The target is an Immunity 22 family protein from Bacillales, or possibly one domain of it.

Target sequence: MESPGAVSLWFGNGTSEMVLRKYVEIKYDNEGNRIPSRFMTDFQIDFIEYNQDLLECTYNEHVTSSLSELLQNASYSESIISELIEFYGGNLEEQYNTVIRLYDFEYEELVEEAKLDGRSLKYMGSVIYED

Starting minibinder sequence: LSYAEREAAFARRKLRRMRGLRGLEIFREFARENPEAARQLEELFAKVEGGEPLTYEERRAALRIYMSFRLYLRAHGGRFAALERQ

Computed backbone of the complex, before any changes:
């Protein structure tokens, strides 16, 4: 759902930046209608509440369990990291190299996990950020 | 909306979601394993039902309990998504 000042977060293990970009890519059919990305399809997100201009993705070649490393380049990174550390601690139980962030959006939690090129991508929750 | 107003609305939505799940076995298991969280939730549910504003500490408690419940669901095979479609 649209939620100003919230950000929804997914962590995963991607194989390349190109694969990640294609996963979230919005395509158009022959009539000019937007086609949901594979990301939207996997997590049952429709265009009514989805603002593609507020999606940010990060791929790193190296995996880490550190929230600070995963989110260092995120918009509002200090605020987001601070919130997540309060809930998860500074280190996650698993290692990830891929982050998807959808701003001003509160995911309705229909799907907890999907496959990104055969590898895990998990919904990690939503937090409020301060700009 | 101010940051505090957004946080309050966000916390209320999470509390309403958890209250809707109280009848489910997975939530009851969580509550039995986290008795202090369960007691806090009953107080928070009553405030939301009564339309009372949440204090800063109550909003933070609500969010911490919600995230703990999500971690519990993840540890038990991702059943959280199926619970929303009841």
């Amino acid at each position: 759902m649209e939620s100003p000042g919230a950000v929804s977060l997914w962590f995963g293990n991607g194989t390349s930046e190109m694969v990640l970009r294609k996963y979230v890519e919005i395509k158009y059919d022959n009539e000019g209608n937007r086609i949901p990305s594979r990301f939207m399809t996997d997590f049952q997100i429709d265009f009514i509440e989805y603002n593609q201009d507020l999606l940010e993705c990060t791929y790193n070649e190296h995996v880490t369990s550190s929230l600070s490393e995963l989110l260092q380049n995120a918009s509002y990174s200090e605020s987001i990291i601070s919130e997540l550390i309060e809930f998860y601690g500074g280190n996650l139980e698993e290692q990830y190299n891929t982050v998807i962030r959808l701003y001003d959006f509160e995911y309705e939690e229909l799907v907890e996990e999907a496959k990104l090129d055969g590898r895990s991508l998990k919904y990690m929750g939503s937090v409020i950020y301060e700009d | 909306l101010s940051y505090a107003e957004r946080e309050a609305a966000f916390a209320r939505r999470k509390l309403r979601r958890m209250r809707g799940l109280r009848g489910l076995e997975i939530f009851r298991e969580f509550a039995r394993e986290n008795p202090e969280a369960a007691r806090q939730l009953e107080e928070l549910f009553a405030k939301v039902e009564g339309g009372e504003p949440l204090t800063y500490e109550e909003r933070r408690a609500a969010l911490r309990i919600y995230m703990s419940f999500r971690l519990y669901l993840r540890a038990h095979g991702g059943r959280f998504a199926a619970l929303e479609r009841q």

Nothing here has been measured in a laboratory: all structures and all effects on binding are a model's predictions.

Problem: In helix 1 of the binder, Arg6 rests against the target's Gly5. What does Arg6His do?

Solution: The mutant ranks worse than the starting design, which remains the template, meaning the best design so far. The model cannot place this mutant with confidence, so contacts offer no explanation.

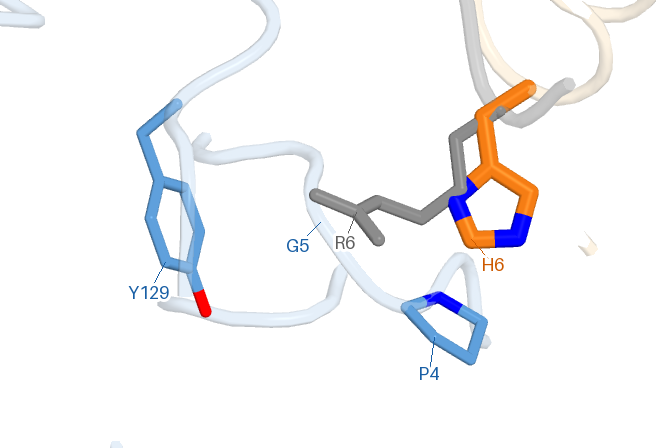
Arg6His near the target's Pro4, Gly5 and Tyr129, with the old side chain in gray, the new one in orange and target residues in blue. Dashes in these pictures mark polar contacts in a single prediction; the discussion ignores those that don't recur across predictions.

Problem: Lys14, also in binder helix 1, forms salt bridges with the target's Glu106 and Glu109. How does Lys14Arg fare?

Solution: Predicted affinity decreases sharply, and no reliable binding position emerges. Both side chains are positive, so charge alone seems insufficient; arginine's longer, broader shape may fit poorly between these glutamates.

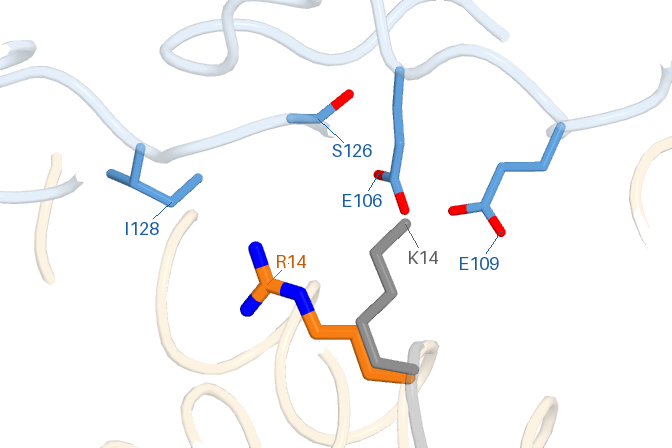
Lys14Arg, overlaid on the template's pose, with the target's Glu106, Glu109, Ser126 and Ile128.

Problem: In binder helix 4, Arg60 makes salt bridges to the target's Glu83 and Glu86. What follows from Arg60Glu?

Solution: This mutant is expected to be a much weaker binder. Its placement is uncertain, but reversing the charge probably turns attraction to the acidic target helix into repulsion.

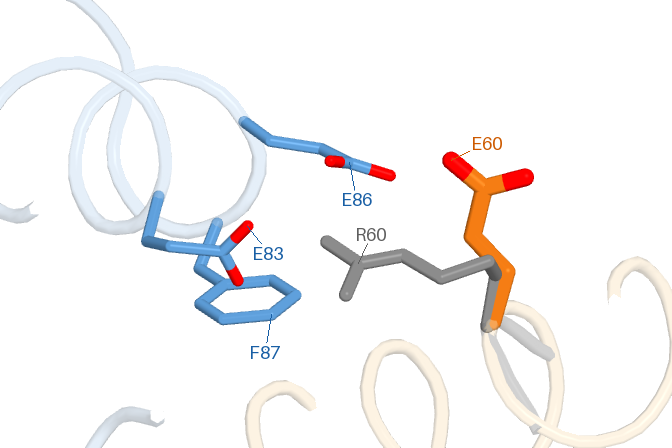
Arg60Glu, overlaid on the template's pose, with the target's Glu83, Glu86 and Phe87.

Problem: Arg79 lies in a binder loop and has no consistent contact with the target. What happens with Arg79Ser?

Solution: Predicted binding is much stronger, and the mutant becomes the template. Ser79 only grazes the target's Glu112, while binder Arg6 and Met67 lose their packing against target Gly5 and Tyr88, respectively. These contacts do not explain the gain, though a small side chain may let the loop settle more easily beside the target.

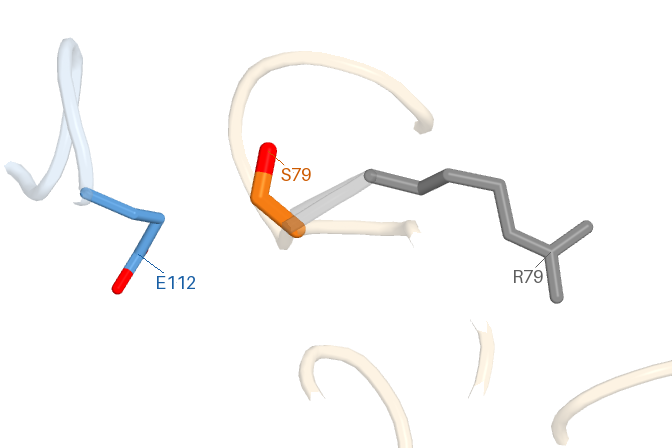
Arg79Ser beside the target's Glu112.

Problem: Arg13 in binder helix 1 touches the target's Met1, hydrogen-bonds to its Ser3 and forms a salt bridge with its Glu106. Where does Arg13Ile rank?

Solution: It ranks far worse than the template. Ile13 makes no lasting target contact, although binder Phe10 gains packing against target Val127. A short hydrocarbon side chain cannot replace arginine's polar bonds, which likely accounts for the loss.

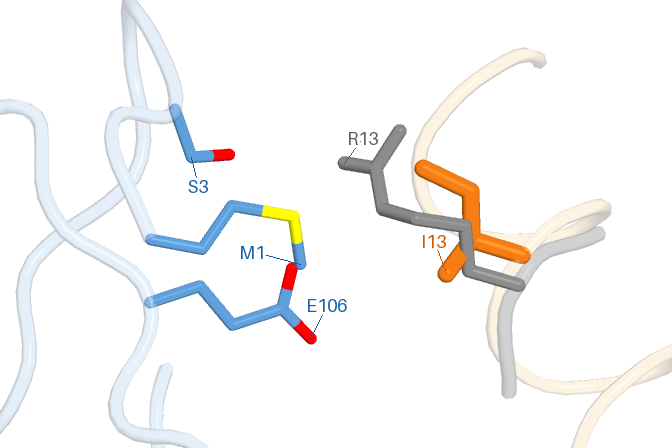
Arg13Ile with the target's Met1, Ser3 and Glu106.

Problem: Leu63 in binder helix 4 lies against the ring of the target's Phe87. What is the effect of Leu63Glu?

Solution: Predicted affinity decreases. Glu63 sits near the target's similarly charged Glu83, and binder Arg64 stops packing against target Glu86. Binder Glu7 is no longer close to Glu83, but any relief is apparently outweighed by trading a hydrophobic contact for a new repulsion.

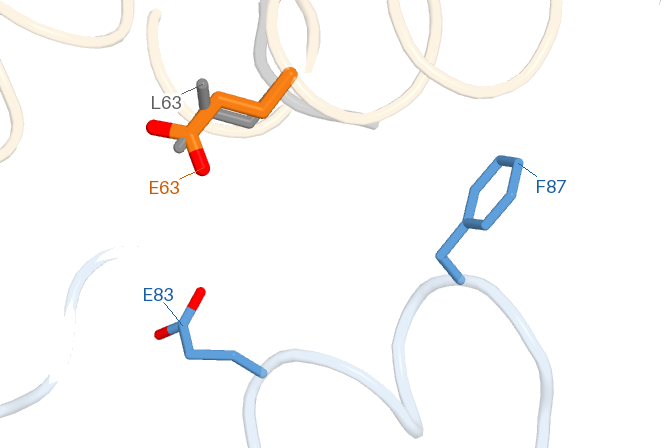
Leu63Glu with the target's Glu83 and Phe87.

Problem: Farther along binder helix 4, Leu71 leans on the target's Tyr88. How does Leu71Val compare?

Solution: Predicted binding is essentially unchanged, and the template keeps leucine. Val71 only brushes Tyr88, but binder Met67 regains its contact with that ring, perhaps compensating for the shorter side chain.

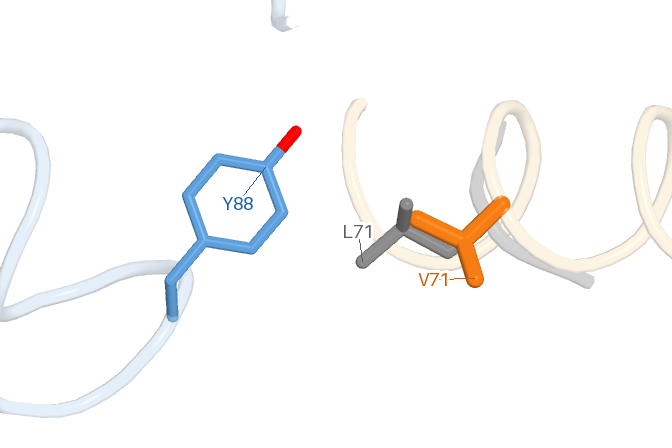
Leu71Val beside the target's Tyr88.

Problem: Arg17 in binder helix 1 hydrogen-bonds to the backbone of target Glu108 and makes a salt bridge with target Glu109. What comes of Arg17Lys?

Solution: The mutant ranks worse. Lys17 keeps both interactions, while binder Phe80 gains packing against Glu109 and binder Tyr66 loses it. The contacts give no clear cause; arginine's branched tip may simply hold the backbone and the carboxylate with better geometry.

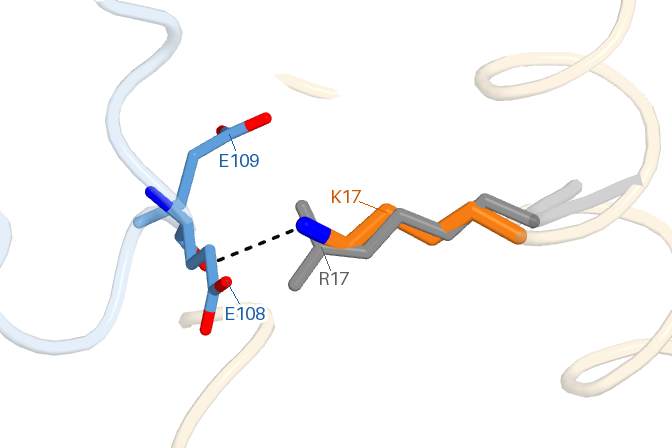
Arg17Lys with the target's Glu108 and Glu109.

Problem: Return to binder Leu63 and its contact with the target's Phe87. What does Leu63Ala do?

Solution: Predicted binding is much weaker. Ala63 hardly reaches Phe87, suggesting that a methyl group is too small to cover the ring. Binder Glu7 again loses its proximity to target Glu83, without rescuing the mutant.

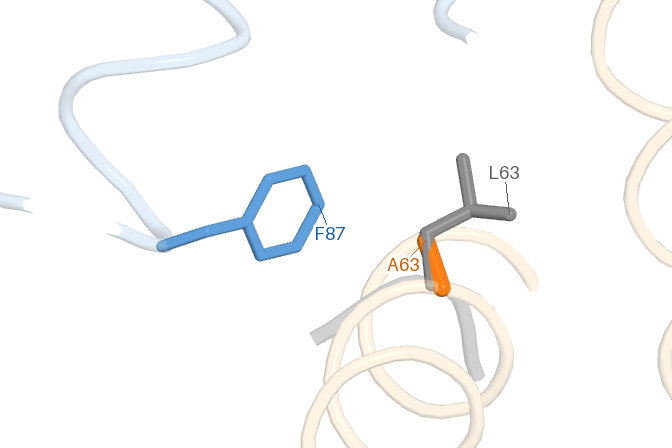
Leu63Ala beside the target's Phe87.

Problem: The template still uses Arg17 to hold the target's Glu108 backbone and Glu109 side chain. How does Arg17Asn fare?

Solution: There is a large decrease in predicted affinity. Asn17 has no stable partner on the target, although binder Met67 picks up target Tyr88. Asparagine lacks the length and positive charge that lysine retains, which plausibly explains its heavier penalty.

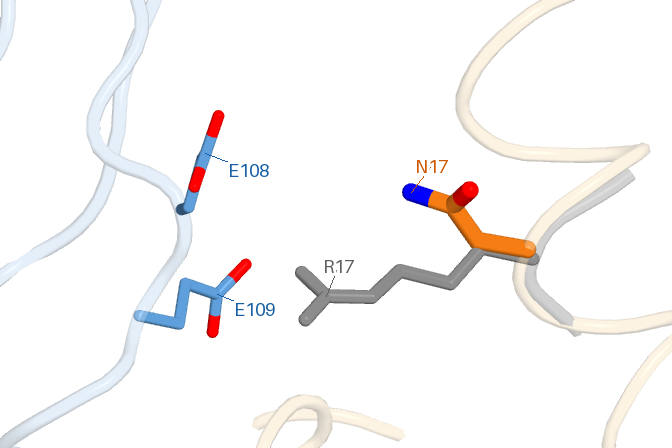
Arg17Asn with the target's Glu108 and Glu109.

Problem: Phe80, at the start of binder helix 5, makes only glancing contact with the target's Glu109. What should we expect from Phe80Pro?

Solution: This mutant is expected to be a stronger binder, so the template now carries Arg79Ser + Phe80Pro. Pro80 only skims target Glu109 and Glu112, but other binder residues gain contacts with Glu109: Lys14 forms a salt bridge, Ser79 hydrogen-bonds to its backbone and Ala81 packs against it. Proline often suits the beginning of a helix, and its rigidity may hold this segment in a useful shape.

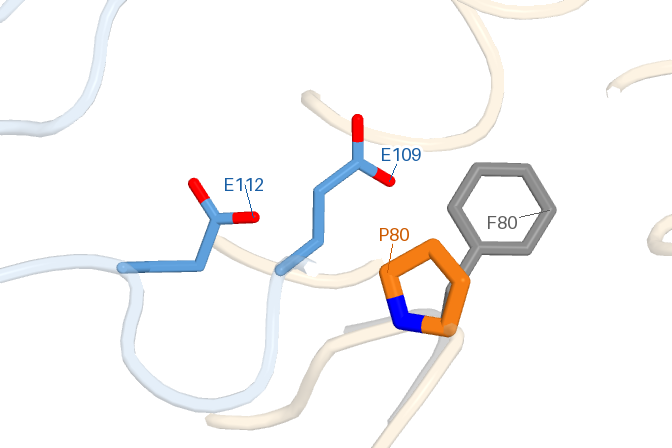
Phe80Pro with the target's Glu109 and Glu112.

Problem: In this template, binder Arg13 touches target Met1 and forms a salt bridge with target Glu106. What happens with Arg13His?

Solution: Predicted binding is weaker. His13 retains the Met1 contact, but the salt bridge becomes a hydrogen bond. Histidine is mostly uncharged at neutral pH, so it probably preserves only part of the polar interaction that isoleucine gives up entirely.

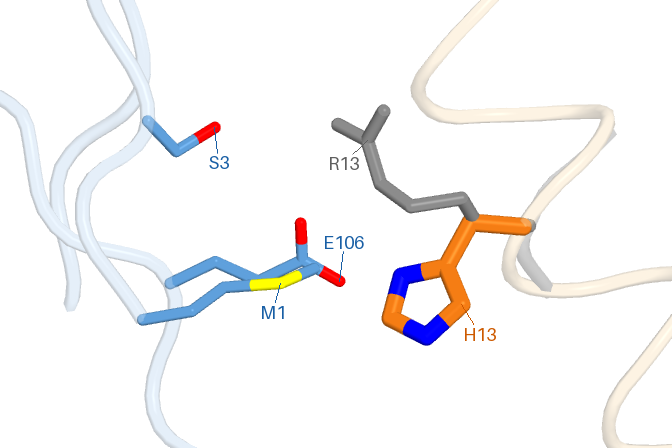
Arg13His with the target's Met1, Ser3 and Glu106.

Problem: Binder Leu63 continues to rest on the target's Phe87. Where does Leu63Val rank?

Solution: It ranks worse. Val63 makes no dependable contact with the target. Taken with the alanine and glutamate mutants, this suggests that the position needs both a hydrophobic side chain and enough length to reach the ring.

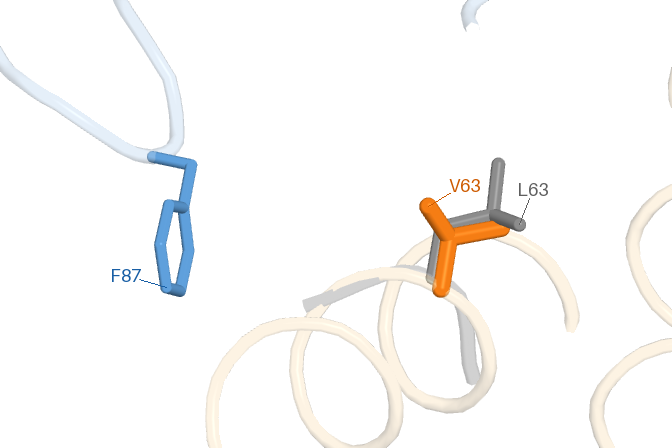
Leu63Val beside the target's Phe87.

Problem: Glu7 in binder helix 1 sits close to another negative charge, the target's Glu83. What follows from Glu7Lys?

Solution: Predicted affinity decreases greatly. The model finds no trustworthy arrangement of the complex, so the cause is unclear. Glu7 might help balance the binder's own many positive charges. Reversing an apparently unfavorable charge does not guarantee a better prediction.

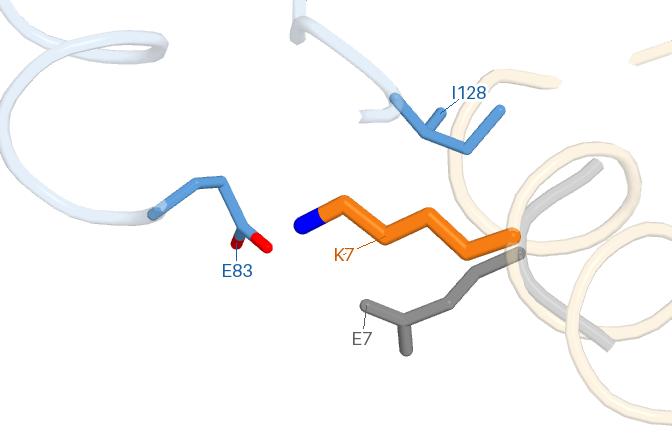
Glu7Lys, overlaid on the template's pose, with the target's Glu83 and Ile128.

Problem: Binder Pro80 lightly touches the target's Glu109 and Glu112. What is the effect of Pro80Arg?

Solution: The mutant is expected to be a far weaker binder. Arg80 makes a salt bridge with target Glu108, but the binder shifts position. Its Ser79 loses both the hydrogen bond to the Glu109 backbone and the contact with Glu112, and its Ala81 leaves Glu109. The new salt bridge seems a poor exchange for the fit of the surrounding segment.

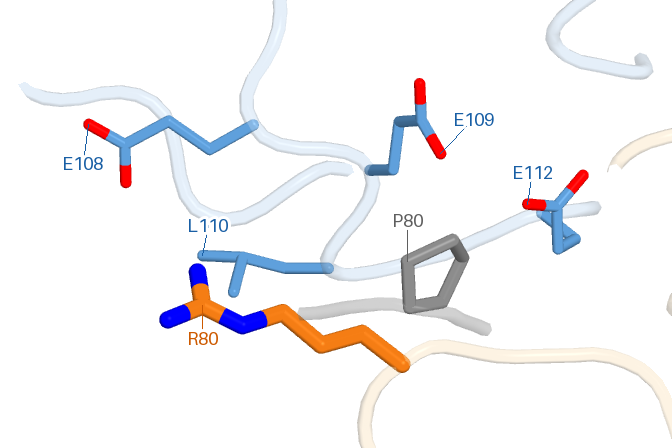
Pro80Arg with the target's Glu108, Glu109, Leu110 and Glu112.

Problem: Ala81 in binder helix 5 sits against the target's Glu109 and Leu110. How does Ala81Gly compare?

Solution: Predicted affinity increases, and the mutation joins the template. Gly81 forms a backbone-to-backbone hydrogen bond with Glu109. Removing the methyl group likely lets the two main chains approach closely enough to bond.

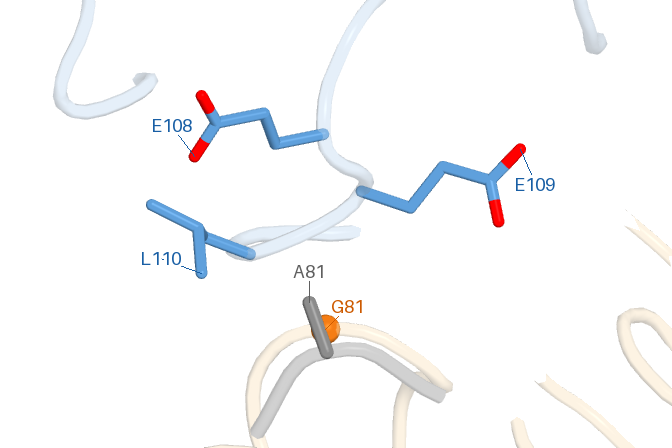
Ala81Gly with the target's Glu108, Glu109 and Leu110.

Problem: Arg85, also in binder helix 5, forms a salt bridge with target Glu108 and touches target Leu110. What does Arg85Ala do?

Solution: The mutant ranks about the same, and the template keeps arginine. Ala85 loses those contacts, while binder Arg6 gains a hydrogen bond to the backbone of target Tyr129. Either that bond compensates, or a salt bridge so near the chain's end may contribute little.

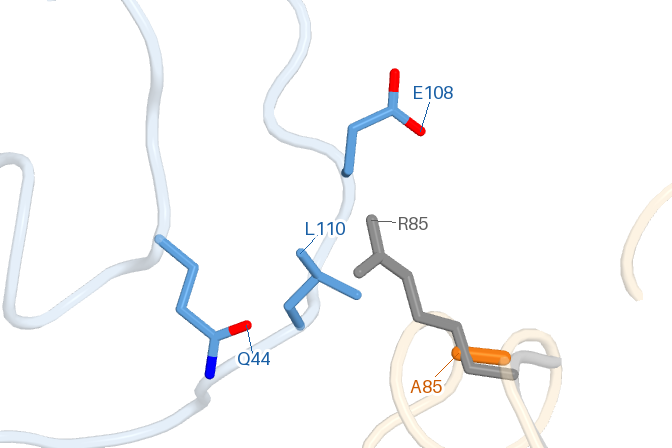
Arg85Ala with the target's Gln44, Glu108 and Leu110.

The best design overall is Arg79Ser + Phe80Pro + Ala81Gly. It ranks far better than the start, and its interface is predicted with confidence.

Final sequence: LSYAEREAAFARRKLRRMRGLRGLEIFREFARENPEAARQLEELFAKVEGGEPLTYEERRAALRIYMSFRLYLRAHGGSPGALERQ

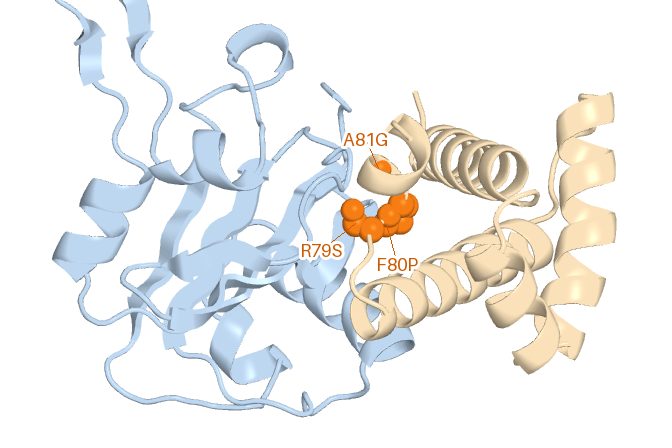
The whole final complex, with the target in pale blue, the binder in pale orange and the side chains that differ from the start as orange spheres.

What, then, does this target want from a binder? The predictions favor long, positive side chains placed precisely against its glutamates. Binder Arg13, Lys14 and Arg17 engage the target loop from Glu106 to Glu109, while binder Arg60 meets Glu83 and Glu86 on a target helix. Identity matters as well as charge: lysine is preferred to arginine at binder position 14, and the reverse holds at 17.

The predictions also favor a hydrophobic side chain with leucine's reach at binder position 63, against target Phe87. At binder positions 79 to 81, they favor the compact run of serine, proline and glycine, which allows hydrogen bonds to the backbone of target Glu109 and Leu110. In the final model, binder Tyr3 and Phe10 cover the target stretch from Ser126 to Glu130, and binder Arg70 and Arg74 hold target Glu112 and the Tyr123 backbone, although no mutant tests their importance. Binder positions 71 and 85 tolerate the smaller residues tried.

The models disfavor shortening or neutralizing binder Arg13 and Arg17, shrinking Leu63, placing a negative charge at 60 or 63, and putting arginine at 79 or 80. They also disfavor lysine in place of binder Glu7. Even against so acidic a surface, positive charge appears to help only where it fits the rest of the interface.